Designing a minibinder against methionyl-tRNA formyltransferase

An arginine on a target helix stands out at this site, a positive charge beside a patch of leucine, isoleucine and proline. The target is methionyl-tRNA formyltransferase from an unclassified Candidatus Peregrinibacteria bacterium, and the binder has 65 residues.

Target sequence: MKIIFFGTPEFSVPALEALALIPSVEIVKVITQPDKKIGRKQVLTPPAIKVAAERLNLKTAQPSSKKELEKELEGEDVDFFIVIAYGMVLSKTILSIPDKGSINIHASLLPKYRGASPIQEALLNGDNETGVSIMKIDEKLDHGPVYTLKRVMIEESDTIESLTNKLSIEGARLLPPILKDIYEESLRPIAQKESTATHCRKIKKTDGEIDFNKSAEEIFNMIRAYTPWPSVFTTFNDKKLKILEAKFENEESGKEPGTFYIEEKTLKIATKSGTLVPTKLQPEGKNQMTDKDFMNSNKNLLET

Starting binder: YTPNFDPVLIDVTVYYKELLVADPNISKEELYSKIREKLEEEIKERGITKEDAEDILKRIKMLHQ

Predicted starting complex, target first:
């Protein structure tokens, strides 16, 4: 079978790698977003899928507009488009180019969490499970019929990084046999039940601001969903403070929500319900530090 | 290739990725030893040939570099 693969972030890499190793699969090209300046130093950085595709000796293209994309696909005769976290909306005309359709791996148990940030949404909501769904793409966002799904447990120790890794690996396990079944016309997708659909929106930088009138558990879930980006932050001593890692306790502090204090040599923050226990922090303009280092640097403010 | 080549290849590729997640600093020697051990099990359980197992190992080595 012949495919064109569309992807950009690390999430798309395991599926590309799995397909590239299968002798009966021909990857005609890998289409990705342009290189971007990333990080504090603004280093021009290729997409993770481009690095993986070059390592696999696959042809790559990086169209920066819908017109450039259409030109790149002109005259292509392939069985599938495989589209995983590409980052550009594909027109109905483009989606119809492949003979057998355009296939997506979505990082949720569809119809739950349609949209841009399904992995973060599952963490934010404190879900005990999530999964991957393999679906046929139509012109509506994450609306198309589903071929199959696979459930994945969410552990308390999971972060956006670890859960993204888990889900990408399960997608890589599931996709190749599903494509074979679709190619042989032995598997048909099932329409999603619209009445049970939920949506998640694109995350923005300001979403990381802590509201200490939430429970400690809710803030803990926010930290594991939003670290490293957009980060989870508050104001401490009139400066921005990122909380990079934390635990939580169910026991009440008796203090006003947002109060930083030391109890039994442990840094704690009062919340509406329970207590947040930061273990790694980053004050504005400084390197990340442990809770112990933070307490030592701020004794005057914390020991009242 | 035997009928179980693709299913075994997929499972071993996933196993490889899981090994990297569990130990990001795993040496190539230990990694490939674990992959060989898995492939010996697949020879017994799913009847892939030794030639297919070596082909799978070669593909994993190419992927890891």
């Amino acid at each position: 079978m012949k495919i064109i693969f569309f992807g950009t972030p690390e999430f798309s890499v395991p599926a590309l790698e799995a397909l590239a190793l299968i002798p009966s699969v021909e990857i005609v090209k890998v289409i990705t977003q342009p290189d971007k300046k990333i990080g504090r130093k603004q280093v021009l950085t290729p997409p993770a899928i481009k690095v993986a595709a070059e390592r696999l000796n696959l042809k790559t293209a990086q169209p920066s507009s819908k017109k450039e994309l259409e030109k790149e696909l002109e005259g292509e005769d392939v069985d599938f488009f495989i589209v995983i976290a590409y980052g550009m909306v594909l027109s109905k005309t483009i989606l119809s180019i492949p003979d057998k359709g355009s296939i997506n791996i979505h990082a949720s148990l569809l119809p739950k969490y349609r949209g841009a940030s399904p992995i973060q949404e599952a963490l934010l909501n404190g879900d005990n499970e999530t999964g991957v769904s393999i679906m046929k793409i139509d012109e509506k966002l994450d609306h198309g019929p589903v071929y199959t799904l696979k459930r994945v447990m969410i552990e308390e120790s999971d972060t956006i990084e670890s859960l993204t890794n888990k889900l990408s690996i399960e997608g890589a396990r599931l996709l190749p046999p599903i494509l074979k079944d679709i190619y042989e016309e032995s598997l048909r997708p099932i329409a999603q039940k619209e009445s049970t659909a939920t949506h998640c929106r694109k995350i923005k930088k300001t979403d990381g601001e802590i509201d200490f009138n939430k429970s400690a558990e809710e803030i803990f879930n926010m930290i594991r969903a939003y670290t490293p980006w957009p980060s989870v932050f508050t104001t401490f001593n009139d400066k921005k403070l990122k909380i990079l890692e934390a635990k939580f306790e169910n026991e009440e502090s008796g203090k006003e929500p947002g109060t930083f204090y030391i109890e039994e040599k442990t840094l704690k923050i009062a919340t509406k319900s329970g207590t947040l226990v930061p273990t790694k922090l980053q004050p504005e303009g400084k390197n990340q530090m442990t809770d112990k280092d933070f307490m030592n640097s701020n004794k005057n403010l914390l020991e009242t | 290739y035997t009928p179980n080549f693709d299913p075994v290849l997929i499972d071993v590729t996933v196993y490889y990725k899981e090994l990297l997640v569990a130990d990001p600093n795993i040496s190539k020697e230990e990694l490939y030893s674990k992959i060989r051990e898995k492939l010996e099990e697949e020879i017994k359980e799913r009847g892939i040939t030794k030639e297919d197992a070596e082909d799978i190992l070669k593909r994993i080595k190419m992927l890891h570099q």

Every structure and binding outcome here is computed, not measured. Mutations are always in the binder, and each mutant is compared with its parent, the best design so far.

Problem 1. Val14, in the binder's first helix, packs against target Ile169 and Arg173. What does V14L do? Solution. Predicted affinity decreases, and the mutant has no reliable docked structure. Leucine is also hydrophobic, but it may reach too far for the space.

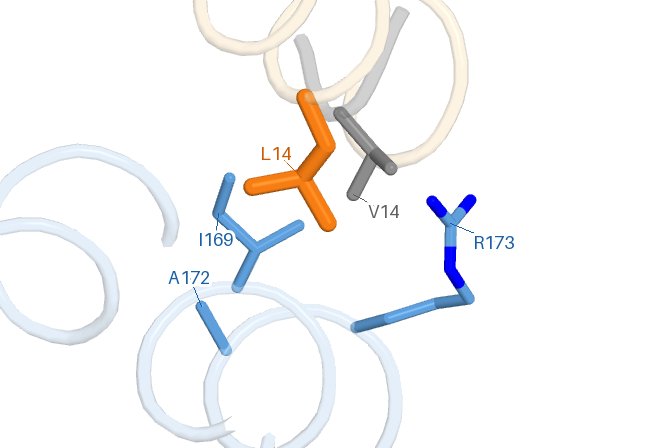
V14L beside target Ile169, Ala172 and Arg173, with the old side chain gray, the new one orange and target residues blue. Each close-up shows one of several predicted models, with close polar atoms joined by dashes; some don't hold up in repeat predictions, and the text doesn't count them.

Problem 2. How does V14D fare, with an acid replacing the valine against target Ile169 and Arg173? Solution. It is expected to be a weaker binder, and its placement is uncertain. Aspartate could in principle pair with the arginine, but burying a charge against isoleucine probably costs more.

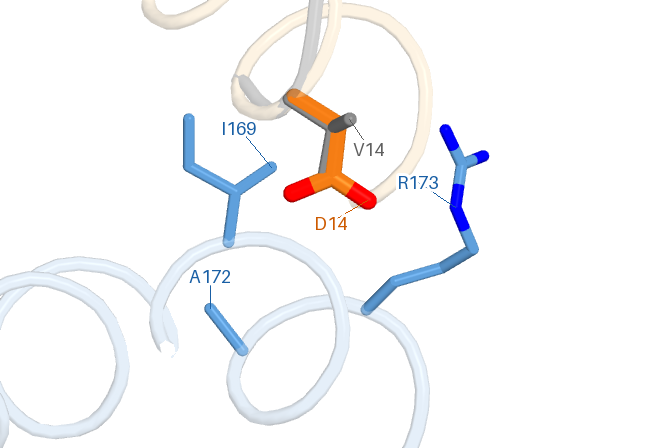
V14D laid onto the parent's pose, near target Ile169, Ala172 and Arg173.

Problem 3. In the binder's third helix, Arg59 packs on target Leu21 and hydrogen-bonds to its backbone, while Leu63 rests on target Glu17. What follows from R59Q/L63M? Solution. The mutant ranks lower, with no dependable binding mode. The shorter glutamine may miss the backbone, though methionine could also be responsible.

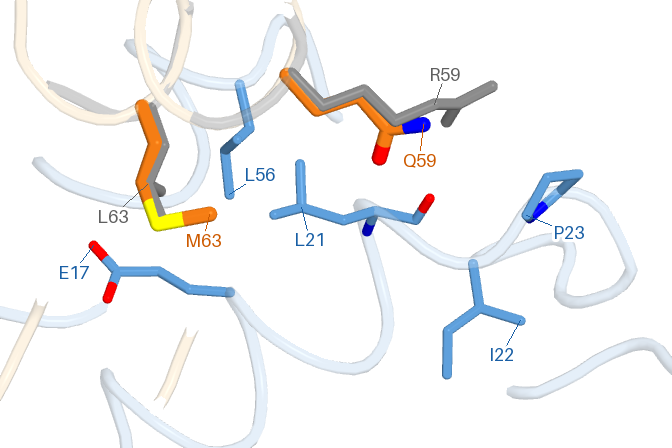
R59Q/L63M laid onto the parent's pose, near target Glu17, Leu21 and Leu56.

Problem 4. Binder Leu9 lies against target Leu21 and Ile22. Binder Glu18 forms a salt bridge with target Arg173 but sits near the like-charged Glu170. What is the effect of L9W/E18N? Solution. Predicted affinity decreases, and the docking is unresolved. Tryptophan may crowd the patch, while asparagine gives up the salt bridge along with the repulsion; these effects cannot be separated.

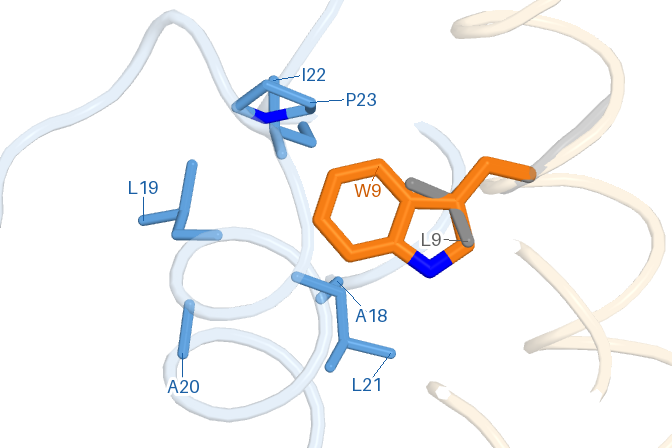
L9W laid onto the parent's pose, near target Leu21, Ile22 and Pro23.

Problem 5. Binder Ile10 contacts target Ile22, Arg173 and Pro176, and binder Thr13 only grazes target Leu21. Where does I10S/T13I rank? Solution. It ranks lower and yields no trustworthy complex. Serine plausibly leaves a hydrophobic gap, although the isoleucine at position 13 may contribute.

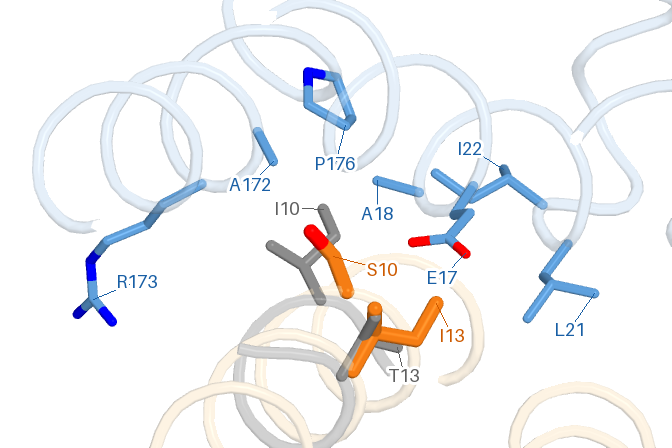
I10S/T13I with target Leu21, Ile22, Arg173 and Pro176.

Problem 6. In the binder's third helix, Leu57 has no lasting target contact and Met62 just brushes target Leu21. What does L57F/M62R change? Solution. Predicted affinity increases greatly, and this mutant becomes the parent. Neither new residue consistently touches the target, but binder Thr13 and Leu63 now pack on target Leu21. The helices may settle differently, though neither mutation can be credited alone.

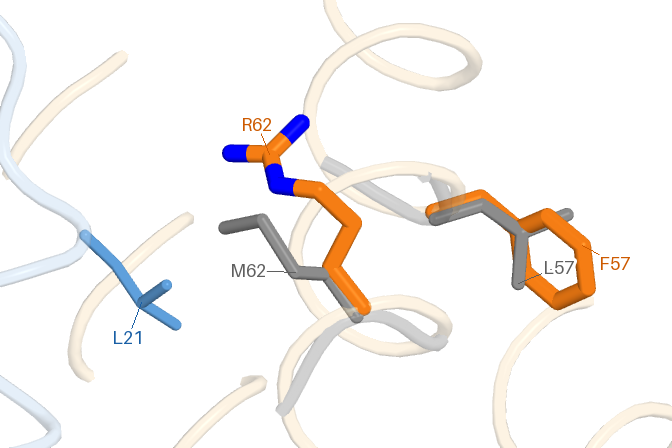
L57F/M62R shown with target Leu21.

Problem 7. Binder Glu18 now packs on target Ile169 as well as pairing with Arg173. How does E18W compare? Solution. It is expected to be a much weaker binder, with no convincing pose. The lost salt bridge is a likely cause, consistent with mutant 4, and the ring's bulk may add to it.

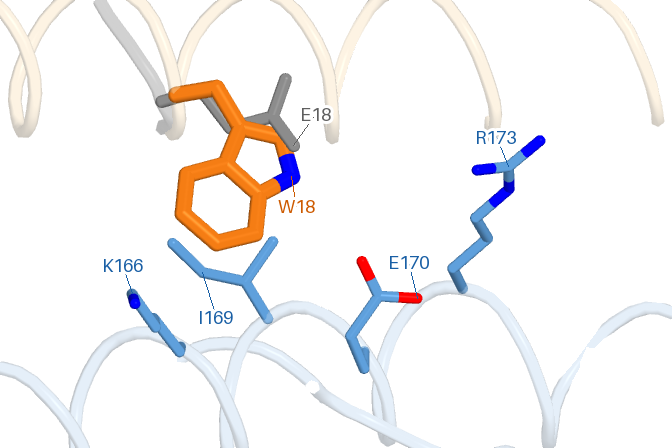
E18W among target Lys166, Ile169, Glu170 and Arg173.

Problem 8. Binder Asp6 skims the target loop of Ile22, Pro23 and Ser24, while binder Leu63 packs on target Glu17 and Leu21. What happens with D6Y/L63K? Solution. The mutant ranks far lower, and its position on the target is unclear. Tyrosine may be too bulky for the loop, or lysine too polar beside Leu21.

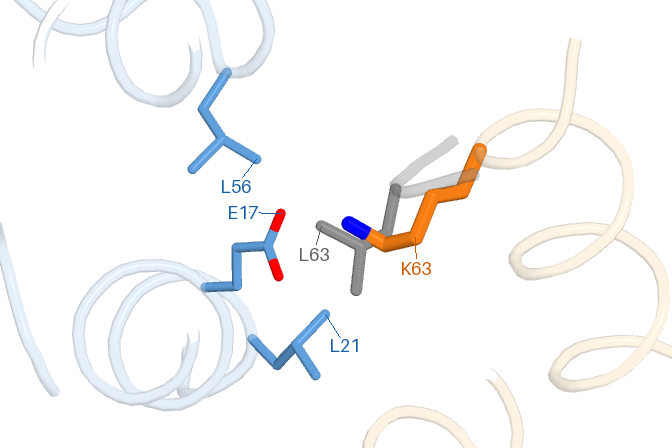
L63K with target Glu17, Leu21 and Leu56.

Problem 9. Binder Thr2 makes no regular target contact, and Asp6 still only skims the target loop. How does T2S/D6E fare? Solution. Predicted affinity increases, and both mutations are carried forward. Glu6 packs on target Ile22 and hydrogen-bonds to Ser24, while Ser2 gains no steady contact. Glutamate's extra carbon probably supplies the reach, though it is not tested alone.

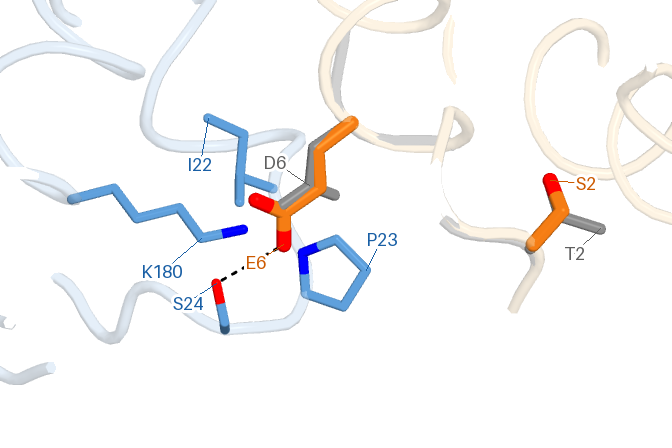
T2S/D6E shown with target Ile22, Pro23 and Ser24.

Problem 10. Binder Glu6 engages target Ile22 and Ser24, whereas binder Ala22 has no stable target contact. What does E6D/A22E do? Solution. This mutant is expected to be a far weaker binder. Asp6 again only grazes the loop, binder Glu22 finds no steady partner, and binder Arg59 stops packing on target Leu21. This supports a need for length at position 6, but A22E may share the blame.

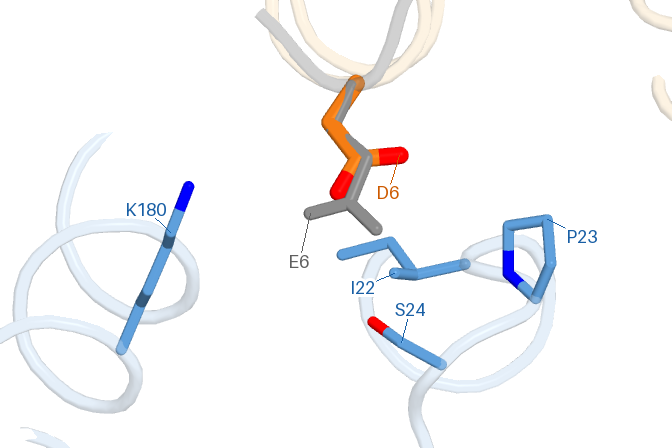
E6D beside target Ile22, Pro23 and Ser24.

Problem 11. Binder Leu9 covers target Leu21 and Ile22. What is the result of L9G? Solution. Predicted affinity decreases sharply. Gly9 scarcely reaches Leu21, and binder Ile10 and Val14 lose their packing on target Arg173 and Ile169, respectively. Binder Glu6 and Thr13 pick up target Pro23 and Glu17, evidently without compensating. Glycine removes hydrophobic surface and may also loosen the helix.

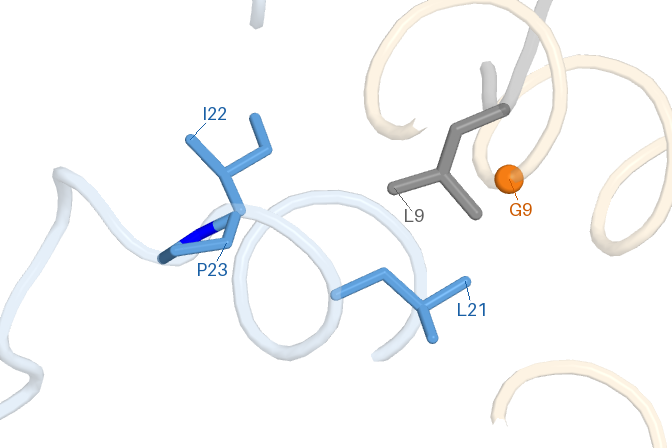
L9G beside target Leu21, Ile22 and Pro23.

Problem 12. Binder Val21 rests on target Asn165, and binder Leu63 on target Glu17, Leu21 and Leu56. Where does V21M/L63K rank? Solution. It ranks far lower. Met21 adds a contact with target Ile169, Lys63 adds a salt bridge with target Glu17, and binder Val14 reaches target Ala172, but binder Arg59 loses its packing on target Leu21. The added contacts do not explain the drop. Lysine is suspect because mutant 8 shares it, yet it is never tried alone.

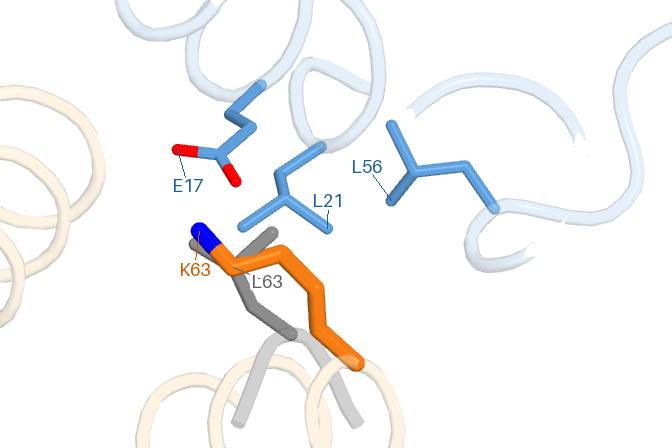
L63K next to target Glu17, Leu21 and Leu56.

Problem 13. Binder Ile10 sits among target Ile22, Arg173 and Pro176. How does I10F compare? Solution. Predicted affinity decreases steeply, and no credible complex emerges. Together with the serine in mutant 5, this suggests a space that suits a medium-sized aliphatic side chain.

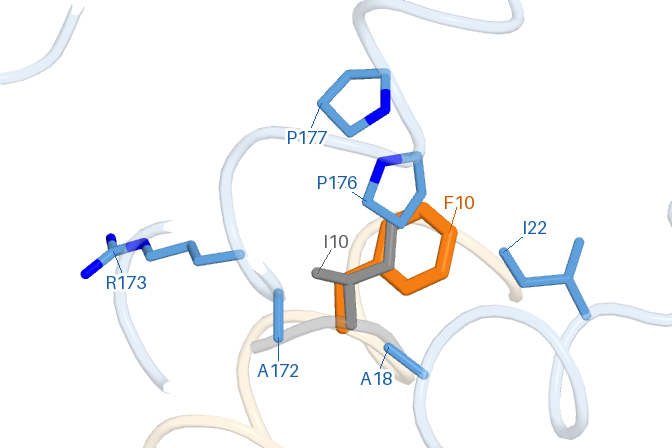
I10F among target Ile22, Arg173, Pro176 and Pro177.

Problem 14. Ile60, in the binder's third helix, makes only glancing contact with target Leu21. What does I60V do? Solution. The mutant is expected to be a stronger binder and is kept. Val60 touches Leu21 just as lightly, while binder Thr13 shifts its packing from target Leu21 to Ala18. A small repacking may be responsible, but the contacts give no clear reason.

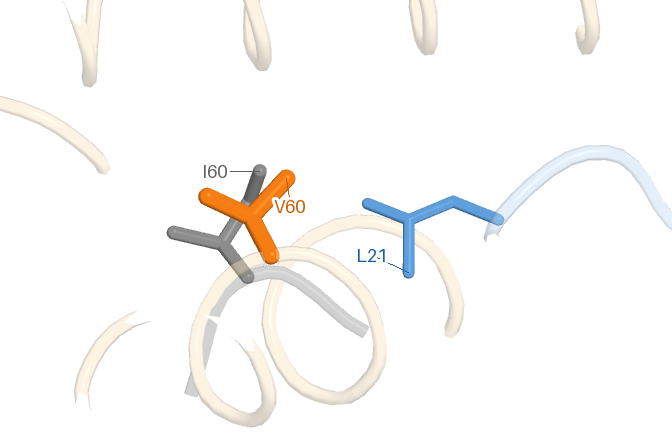
I60V beside target Leu21.

The best design is mutant 14, which carries T2S/D6E/L57F/I60V/M62R. It ranks far higher than the starting binder, and its interface is predicted with confidence.

Final binder: YSPNFEPVLIDVTVYYKELLVADPNISKEELYSKIREKLEEEIKERGITKEDAEDIFKRVKRLHQ

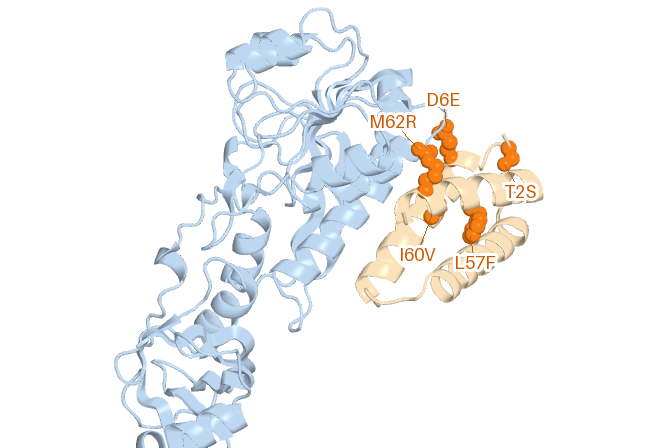
The final complex, with the target pale blue, the binder pale orange and side chains that differ from the start as orange spheres.

The predictions favor a first helix with closely fitting aliphatic side chains: Leu9 on target Leu21 and Ile22, Ile10 among target Ile22, Arg173 and Pro176, and Val14 on target Ile169 and Arg173. Around these, the modelled interface pairs binder Asp11 and Glu18 with target Arg173, and binder Lys17 with target Glu17, although positions 11 and 17 are untested. Glutamate appears to suit position 6, where it reaches target Ser24.

In the third helix, the predictions favor keeping Arg59 and Leu63 against target Leu21, with Val60 and the Phe57/Arg62 pair apparently helping indirectly. They disfavor aromatic rings at positions 10 and 18, glycine at 9, and leucine or aspartate at 14. On the weaker evidence of double mutants, they also disfavor tryptophan at 9, serine at 10 and lysine at 63.